Engineer: What is the target?

Analyst: It is an oomycete protein containing a glutamyl/glutaminyl-tRNA synthetase class Ib catalytic domain, and our sequence may be just one domain of it. The site centres on an exposed strand and the helices and loops around it.

Engineer: The target sequence is: PTKGGPHGPYIQSQRLPIYKEHAEKLVECGHAYRCFCTPERLSNLRASQTRHGEATMYDRACLGLTEQEIAERVARGDAHTIRLKIPEGKTVVKDLLRGYVQFDHAGIDDQVLMKSDGYPTYHLANVIDDHAMEISHVIRGEEWLPSTPKHVILYKALGFQPPQFAHLGLLLNEDRTKLSKRQGDVAVEDF

The starting design, a 64-residue minibinder, is: MDEDEFSYFLFDDKLIKIKNKKLRKIIQKIAEKLSPNAVVFEFEPGFVSIASGDKKIRIYFDEQ

The two are predicted to dock like this:
């Protein structure tokens, strides 16, 4: 079953409108856009990028659609996602373990916020939910570090204050609780 | 069930079981850096939330 059962943190029907409303406002103000690209097109794009030694990133094909084309596709019910539009620039992430870490936006992909099935991604849901609960500090595995500038951008685009972050390079053994970066690349999912 | 990887760390009041013995120790060390009045106010699959003074700390762990 979903996490938390019928009354826990799983997404209830009443909670879905909250995520959708925020995502729609981001589209309206130009911080996000609708993407009608099929899974097949996206798979082919990733394969081509890999074949050519390029970073796998969405190519922004749907940014080229006119407002009329978008409205027509929405009106006829075409499946689509909503993607965060990463602005040009740089983001500085405040990390309790690493200090200030700067990320160039040129390397940051336009993250899907709302999936075609009407559910948010964890990227959108966590940002909205953490803000609603007034979370001041987020601690998580280092595998989330590359996504963190997207989260900071998203917080700011929503008008929210980002929390402080700590990203753990987890080399764990049963008798030691201190986080050691001896192996640096050990990810939380290795547990 | 007995191979369930989904046990979650909780501050000193409740034991988290999966590789969570290791994650429990991490959470305990973080809580020790907070005030002695730290209170767990959410314990969910995938995260735990701890309140201490004016801080609300959410610890995410991967359950994949």
């Amino acid at each position: 079953p979903t996490k938390g059962g019928p009354h826990g943190p799983y997404i209830q029907s009443q909670r879905l409108p909250i995520y959708k409303e925020h995502a729609e406002k981001l589209v309206e103000c130009g911080h996000a856009y609708r993407c009608f690209c099929t899974p097949e097109r996206l798979s082919n794009l990733r394969a081509s990028q890999t074949r050519h030694g390029e970073a796998t990133m969405y190519d922004r094909a749907c940014l080229g659609l006119t407002e009329q084309e978008i409205a027509e596709r929405v009106a006829r019910g075409d499946a689509h996602t909503i993607r965060l539009k990463i602005p040009e620039g740089k983001t500085v992430v405040k990390d309790l373990l690493r200090g200030y870490v700067q990320f160039d936006h040129a390397g940051i992909d336009d993250q899907v916020l709302m999936k075609s099935d009407g559910y948010p991604t964890y990227h959108l849901a966590n940002v909205i939910d953490d803000h609603a609960m007034e979370i001041s500090h987020v601690i998580r595995g280092e595998e989330w570090l590359p996504s963190t500038p997207k989260h900071v951008i998203l917080y700011k685009a929503l008008g929210f204050q980002p929390p402080q972050f700590a990203h753990l390079g987890l080399l764990l053994n049963e008798d030691r609780t201190k986080l050691s970066k001896r192996q640096g690349d050990v990810a939380v999912e290795d547990f | 069930m007995d191979e369930d990887e989904f046990s979650y760390f909780l501050f000193d009041d409740k034991l988290i079981k999966i590789k969570n013995k290791k994650l429990r120790k991490i959470i305990q060390k973080i809580a020790e850096k907070l005030s002695p009045n730290a209170v767990v106010f959410e314990f969910e699959p995938g995260f735990v939330s701890i309140a201490s003074g004016d801080k609300k700390i959410r610890i995410y762990f991967d359950e994949q």

How do they meet?

Analyst: The binder's third strand, from Lys56 to Tyr60, forms backbone hydrogen bonds with the target's Ser136, His137 and Ile139. All structures and outcomes here are computed, and no binder has been made or measured.

Engineer: The first candidate changes Lys29 to Asp, Ile57 to Val and Phe61 to Tyr. What happens?

Analyst: Predicted affinity holds about level, so the starting design remains the baseline. The pose shifts, and Asp29 hydrogen-bonds to the target's Leu179 backbone. Val57 keeps isoleucine's contacts with the target's His137 and Ile139 and adds Phe191, while position 61 stays disengaged. Gains and losses could be cancelling.

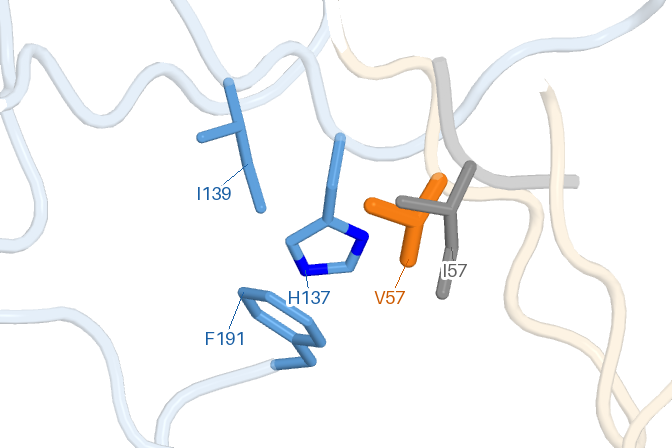
Ile57 to Val is shown by the target's His137, Ile139 and Phe191, with the old side chain gray, the new one orange and target residues blue. Only one of the repeated predictions is pictured each time, with dashes for its possible hydrogen bonds; only those that persist from model to model count as bonds in the text.

Engineer: What about Phe47 to Asn?

Analyst: That is predicted to be harmful, and no reliable pose emerges. Phe47, in the second strand, only grazes the target's Pro9, so its ring may matter more for supporting the binder's fold.

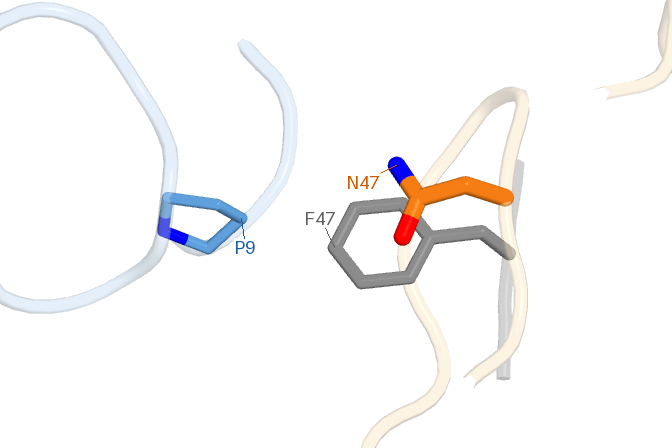
Phe47 to Asn is overlaid on the baseline pose near the target's Pro9.

Engineer: And Tyr60 to Gln?

Analyst: Predicted affinity falls, and the binder's placement becomes uncertain. Tyr60 rests against the target's Asn126, Asp130 and Val138 and hydrogen-bonds to Asp130. Glutamine can hydrogen-bond too, but probably cannot replace the ring's reach and broad surface.

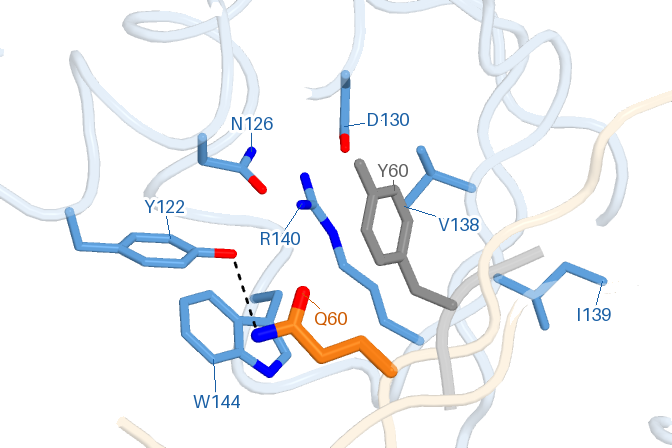
Tyr60 to Gln is shown among target residues including Asn126, Asp130 and Val138.

Engineer: Next come Lys25 to Gln, Glu44 to Asn and Phe61 to Leu together.

Analyst: The set is predicted to be very harmful, leaving no dependable pose. None of the original residues holds a lasting contact with the target, so the contacts don't explain the loss, and no single edit can be blamed.

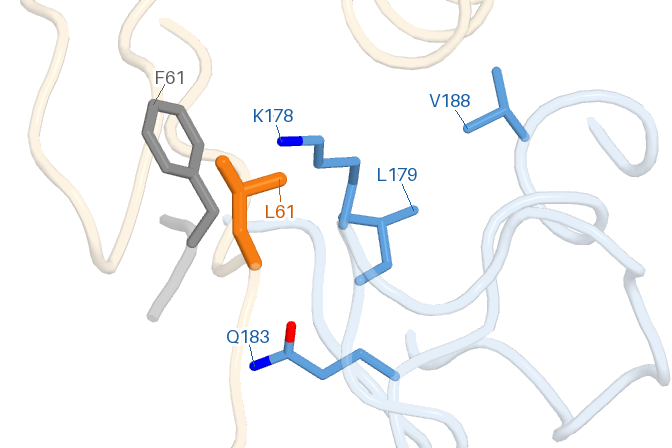
Phe61 to Leu is shown with the target's Lys178, Leu179, Gln183 and Val188.

Engineer: How does Glu42 to Tyr fare?

Analyst: It lowers predicted affinity, and the complex is no longer modelled with confidence. Glu42, in the first strand, just brushes the target's Met133. A bulky ring may be hard to fit there.

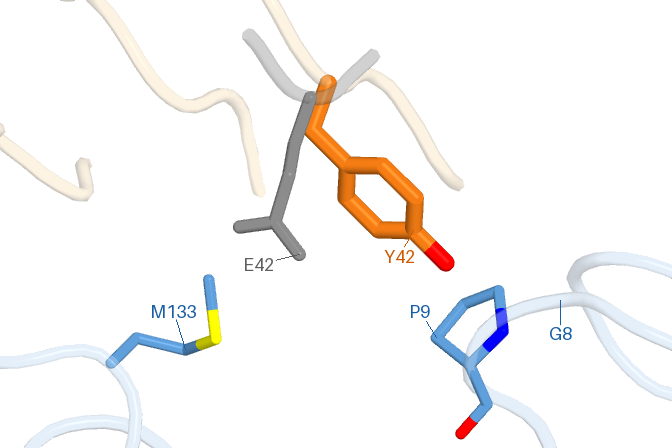
Glu42 to Tyr is overlaid on the baseline pose by the target's Gly8, Pro9 and Met133.

Engineer: What does Ile59 to Val do?

Analyst: It is predicted to be harmless but brings no clear gain, so the baseline stands. The pose moves, yet valine lies against the target's Ile139 as isoleucine does. Either branched hydrocarbon seems to suit that nonpolar partner.

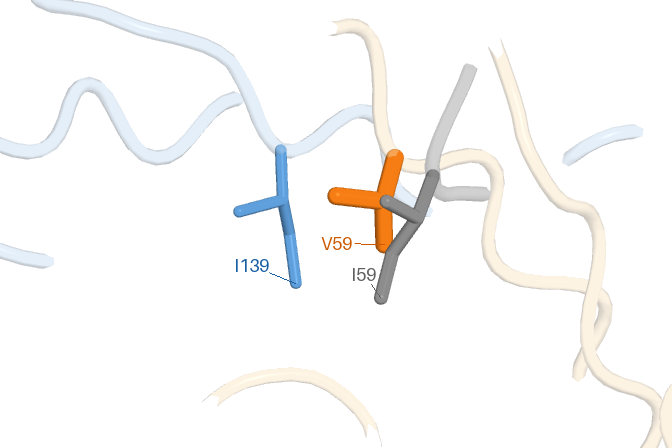
Ile59 to Val is shown beside the target's Ile139.

Engineer: Now take Lys21 to Pro, Leu23 to Val and Lys29 to Asp.

Analyst: Predicted affinity rises, and this candidate becomes the baseline. All three lie in the second helix and have no persistent target contact before or after, although the pose shifts. Proline often suits the start of a helix, so the effect may be indirect, but the credit belongs to the group.

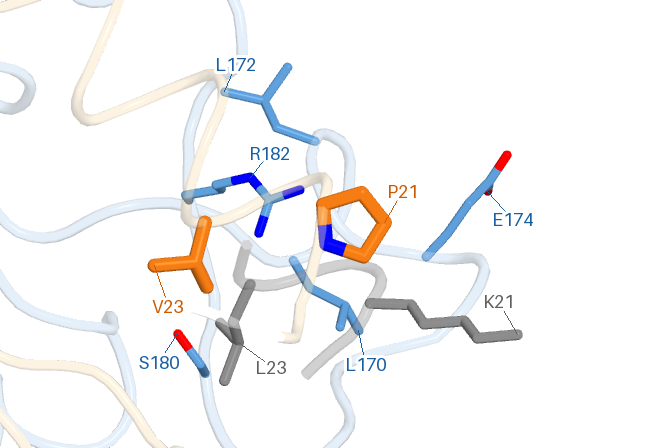
Leu23 to Val and Lys21 to Pro are shown with target residues including Leu170, Leu172 and Arg182.

Engineer: From there, what about Pro21 to Glu, Ile26 to Thr and Arg58 to Phe?

Analyst: Predicted affinity falls sharply, with no trustworthy pose. In the baseline, Pro21 is away from the interface, Ile26 touches the target's Leu168 and Arg182, and Arg58 leans on its Ile135 and forms a salt bridge with Asp130. Phenylalanine cannot make that bridge and threonine is more polar than isoleucine. Both are plausible costs, but the edits can't be separated.

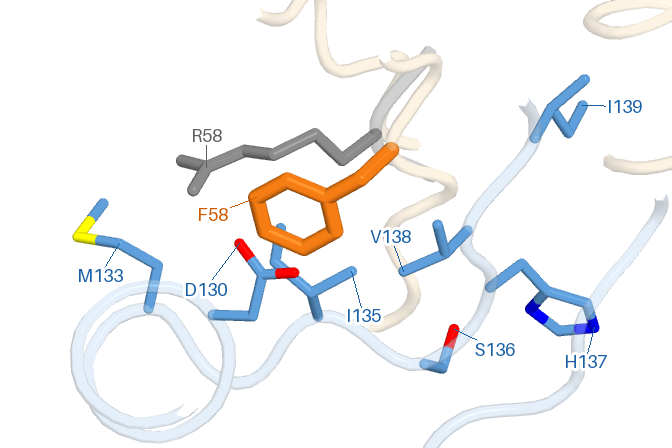
Arg58 to Phe is overlaid on the baseline pose near target residues including Asp130 and Ile135.

Engineer: And Ser49 to Tyr?

Analyst: This edit is predicted to be severely harmful, and the binder finds no convincing position. Ser49, in the second strand, lightly touches the target's Ile135. There is probably too little room for tyrosine.

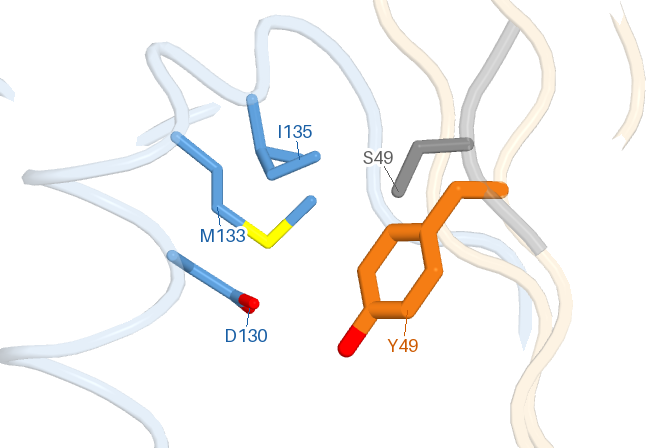
Ser49 to Tyr is shown with the target's Asp130, Met133 and Ile135.

Engineer: What happens with Lys55 to Ile?

Analyst: It is predicted to be helpful and joins the baseline. Lys55 lies against the target's His137 and Phe191, whereas isoleucine only skims Ser136 and His137. As the pose shifts, the binder's Ile26 trades the target's Leu168 for Leu171. The contacts offer no clear reason, though isoleucine's preference for strands may steady the binder's third strand.

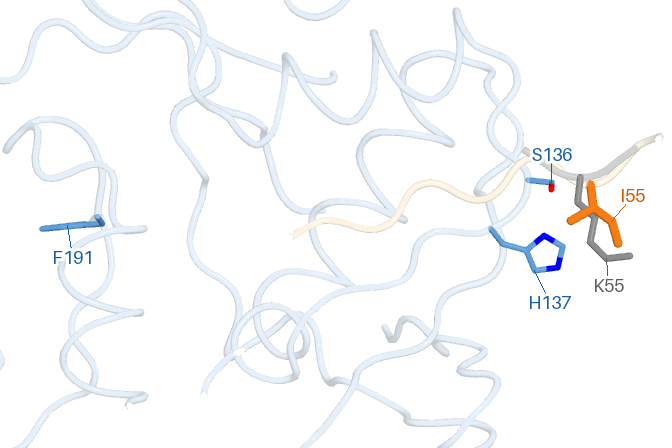
Lys55 to Ile is shown by the target's Ser136, His137 and Phe191.

Engineer: How about Ile26 to Gln?

Analyst: Predicted affinity drops. In a shifted pose, glutamine meets the target's Leu168 instead of Leu171, and the binder's Ile30 picks up the target's Ile139. A polar amide is probably a poor match for these leucines.

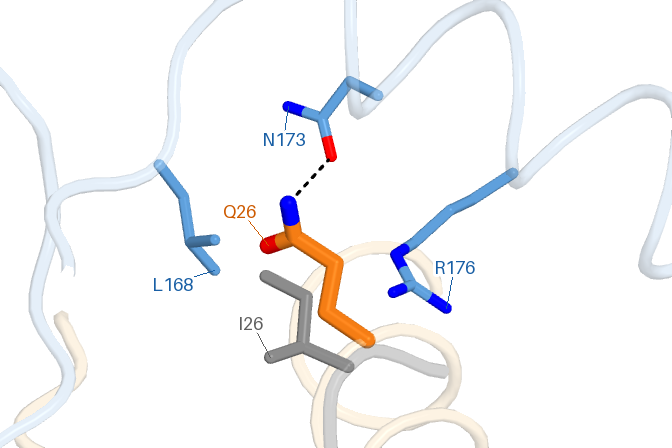
Ile26 to Gln is shown by the target's Leu168, Asn173 and Arg176, with the old binder overlaid on the new pose.

Engineer: What if Ser49 goes to Gly?

Analyst: That is predicted to be harmful. The light touch on the target's Ile135 disappears, the pose moves, and the binder's Glu42 loses the target's Met133. Glycine may loosen the strand. Taken with the tyrosine result, this suggests the position needs a side chain, but a small one.

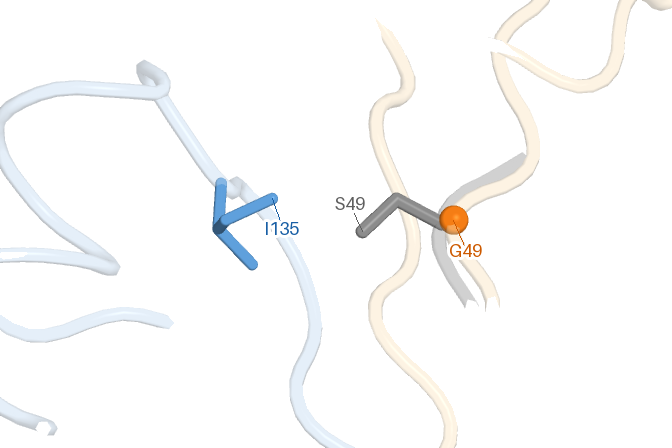
Ser49 to Gly is shown near the target's Ile135.

Engineer: And Ile59 to Asp?

Analyst: Predicted affinity falls steeply, and no credible pose remains. Aspartate would put a charge against the target's nonpolar Ile139. Since valine is tolerated here, hydrophobic character seems to count for more than exact size.

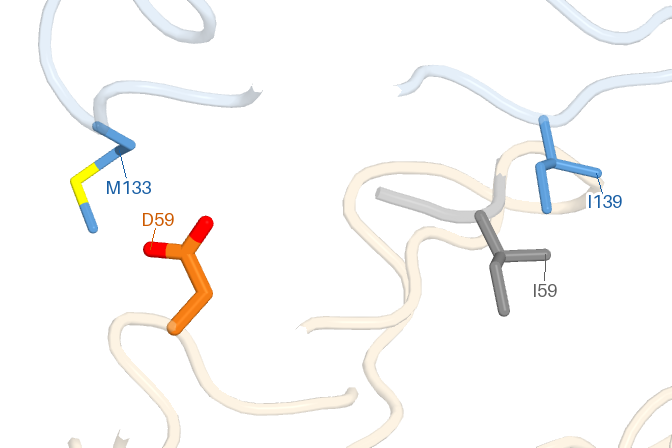
Ile59 to Asp is overlaid on the baseline pose by the target's Met133 and Ile139.

Engineer: What about Ile26 to Val?

Analyst: Predicted affinity rises, making this the new baseline. Valine sits against the target's Leu168 rather than Leu171. In the shifted pose, the binder's Asn20 hydrogen-bonds to the target's Leu170 backbone and touches Leu172, while the binder's Lys22 settles on Leu170. Glutamine also reaches Leu168, so the benefit more likely comes from a smaller nonpolar group letting the helix approach this loop.

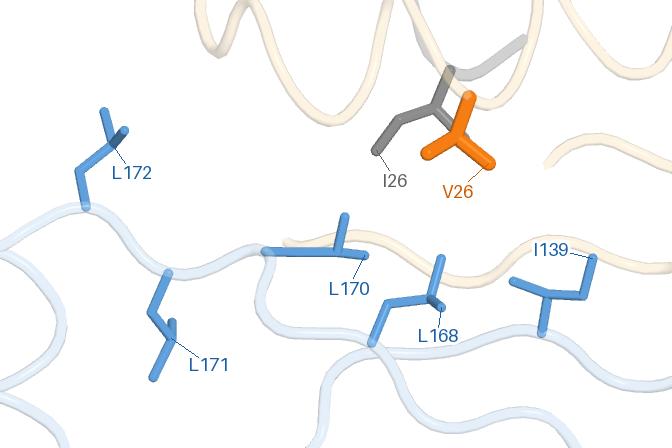
Ile26 to Val is shown with the target's Ile139, Leu168, Leu170, Leu171 and Leu172.

Engineer: How does Ile57 to Val do by itself?

Analyst: On this baseline it is predicted to be harmful. Valine keeps the target's His137 and Ile139, and the binder's Tyr60 gains the target's Arg140. However, the binder's Asn20 loses the target's Leu172, and Lys22 loses both Leu170 and a hydrogen bond to the Leu171 backbone. Isoleucine's extra carbon may support that loop contact, which the starting design lacks.

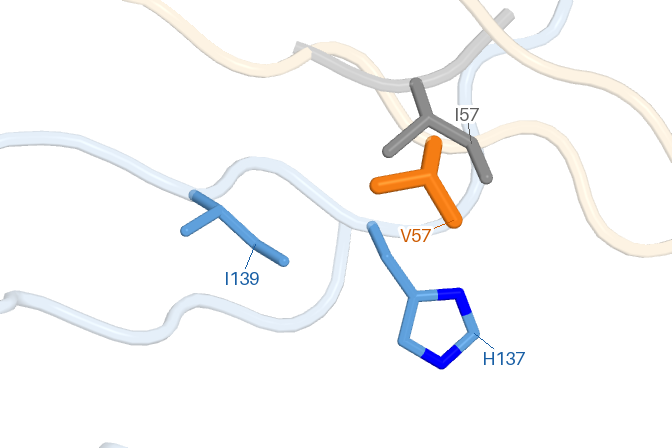
Ile57 to Val is shown against the target's His137 and Ile139.

Engineer: And Glu3 to Asp, Ser52 to Arg and Ile57 to Val together?

Analyst: Again predicted affinity falls. Positions 3 and 52 stay clear of the target, and Val57 retains the same partners. The pose shifts, and the binder's Asn20 and Lys22 lose contacts with the target's Leu170 and Leu172. This resembles Val57 alone, though the other edits may contribute.

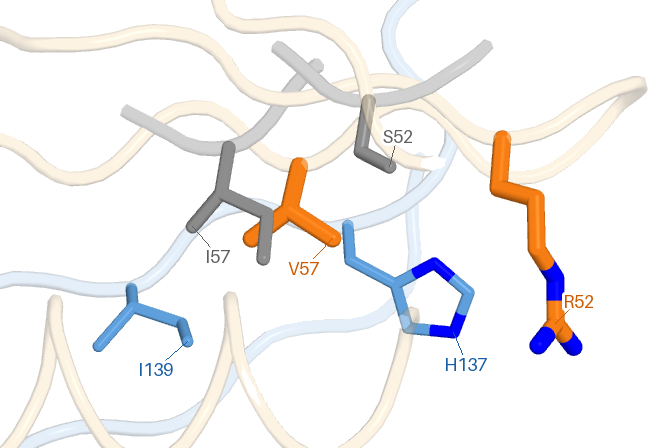
Ile57 to Val and Ser52 to Arg are shown with the target's His137 and Ile139.

Engineer: Which design comes out best?

Analyst: The one carrying Lys21 to Pro, Leu23 to Val, Ile26 to Val, Lys29 to Asp and Lys55 to Ile. Its predicted affinity is far above the start's, and its interface is modelled with confidence.

Its sequence is: MDEDEFSYFLFDDKLIKIKNPKVRKVIQDIAEKLSPNAVVFEFEPGFVSIASGDIKIRIYFDEQ

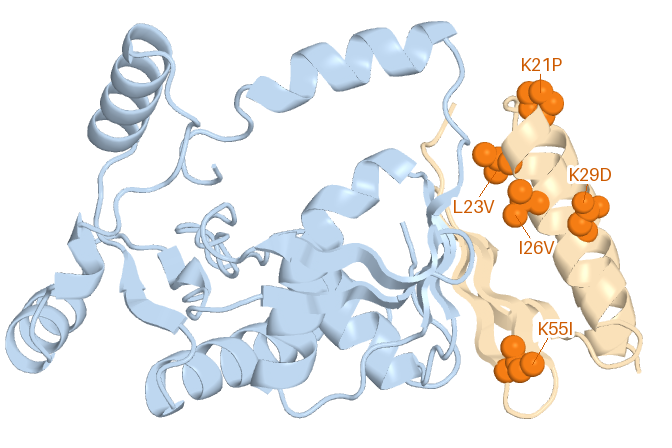
The final complex has the target in pale blue, the binder in pale orange and the side chains that differ from the start as orange spheres.

Engineer: So what does this target want from a binder?

Analyst: The predictions favor a strand paired with the target's Ser136 to Ile139. Along it, the binder's Lys56 and Arg58 offer positive charges to the target's Glu134 and Asp130, and Tyr60 supplies a ring that also hydrogen-bonds to Asp130. The target's Ile139 is best met by branched nonpolar side chains: isoleucine at binder position 57, and isoleucine or valine at 59. Isoleucine is also preferred to lysine at 55.

On the second helix, they favor a compact hydrophobic residue at 26, with Asn20, Lys22 and Val23 meeting the target's Leu170 to Leu172 loop. They argue against a charge at binder position 59, glutamine at 26 or 60, tyrosine at 42 or 49, glycine at 49, and replacing the Phe47 ring with a small polar group.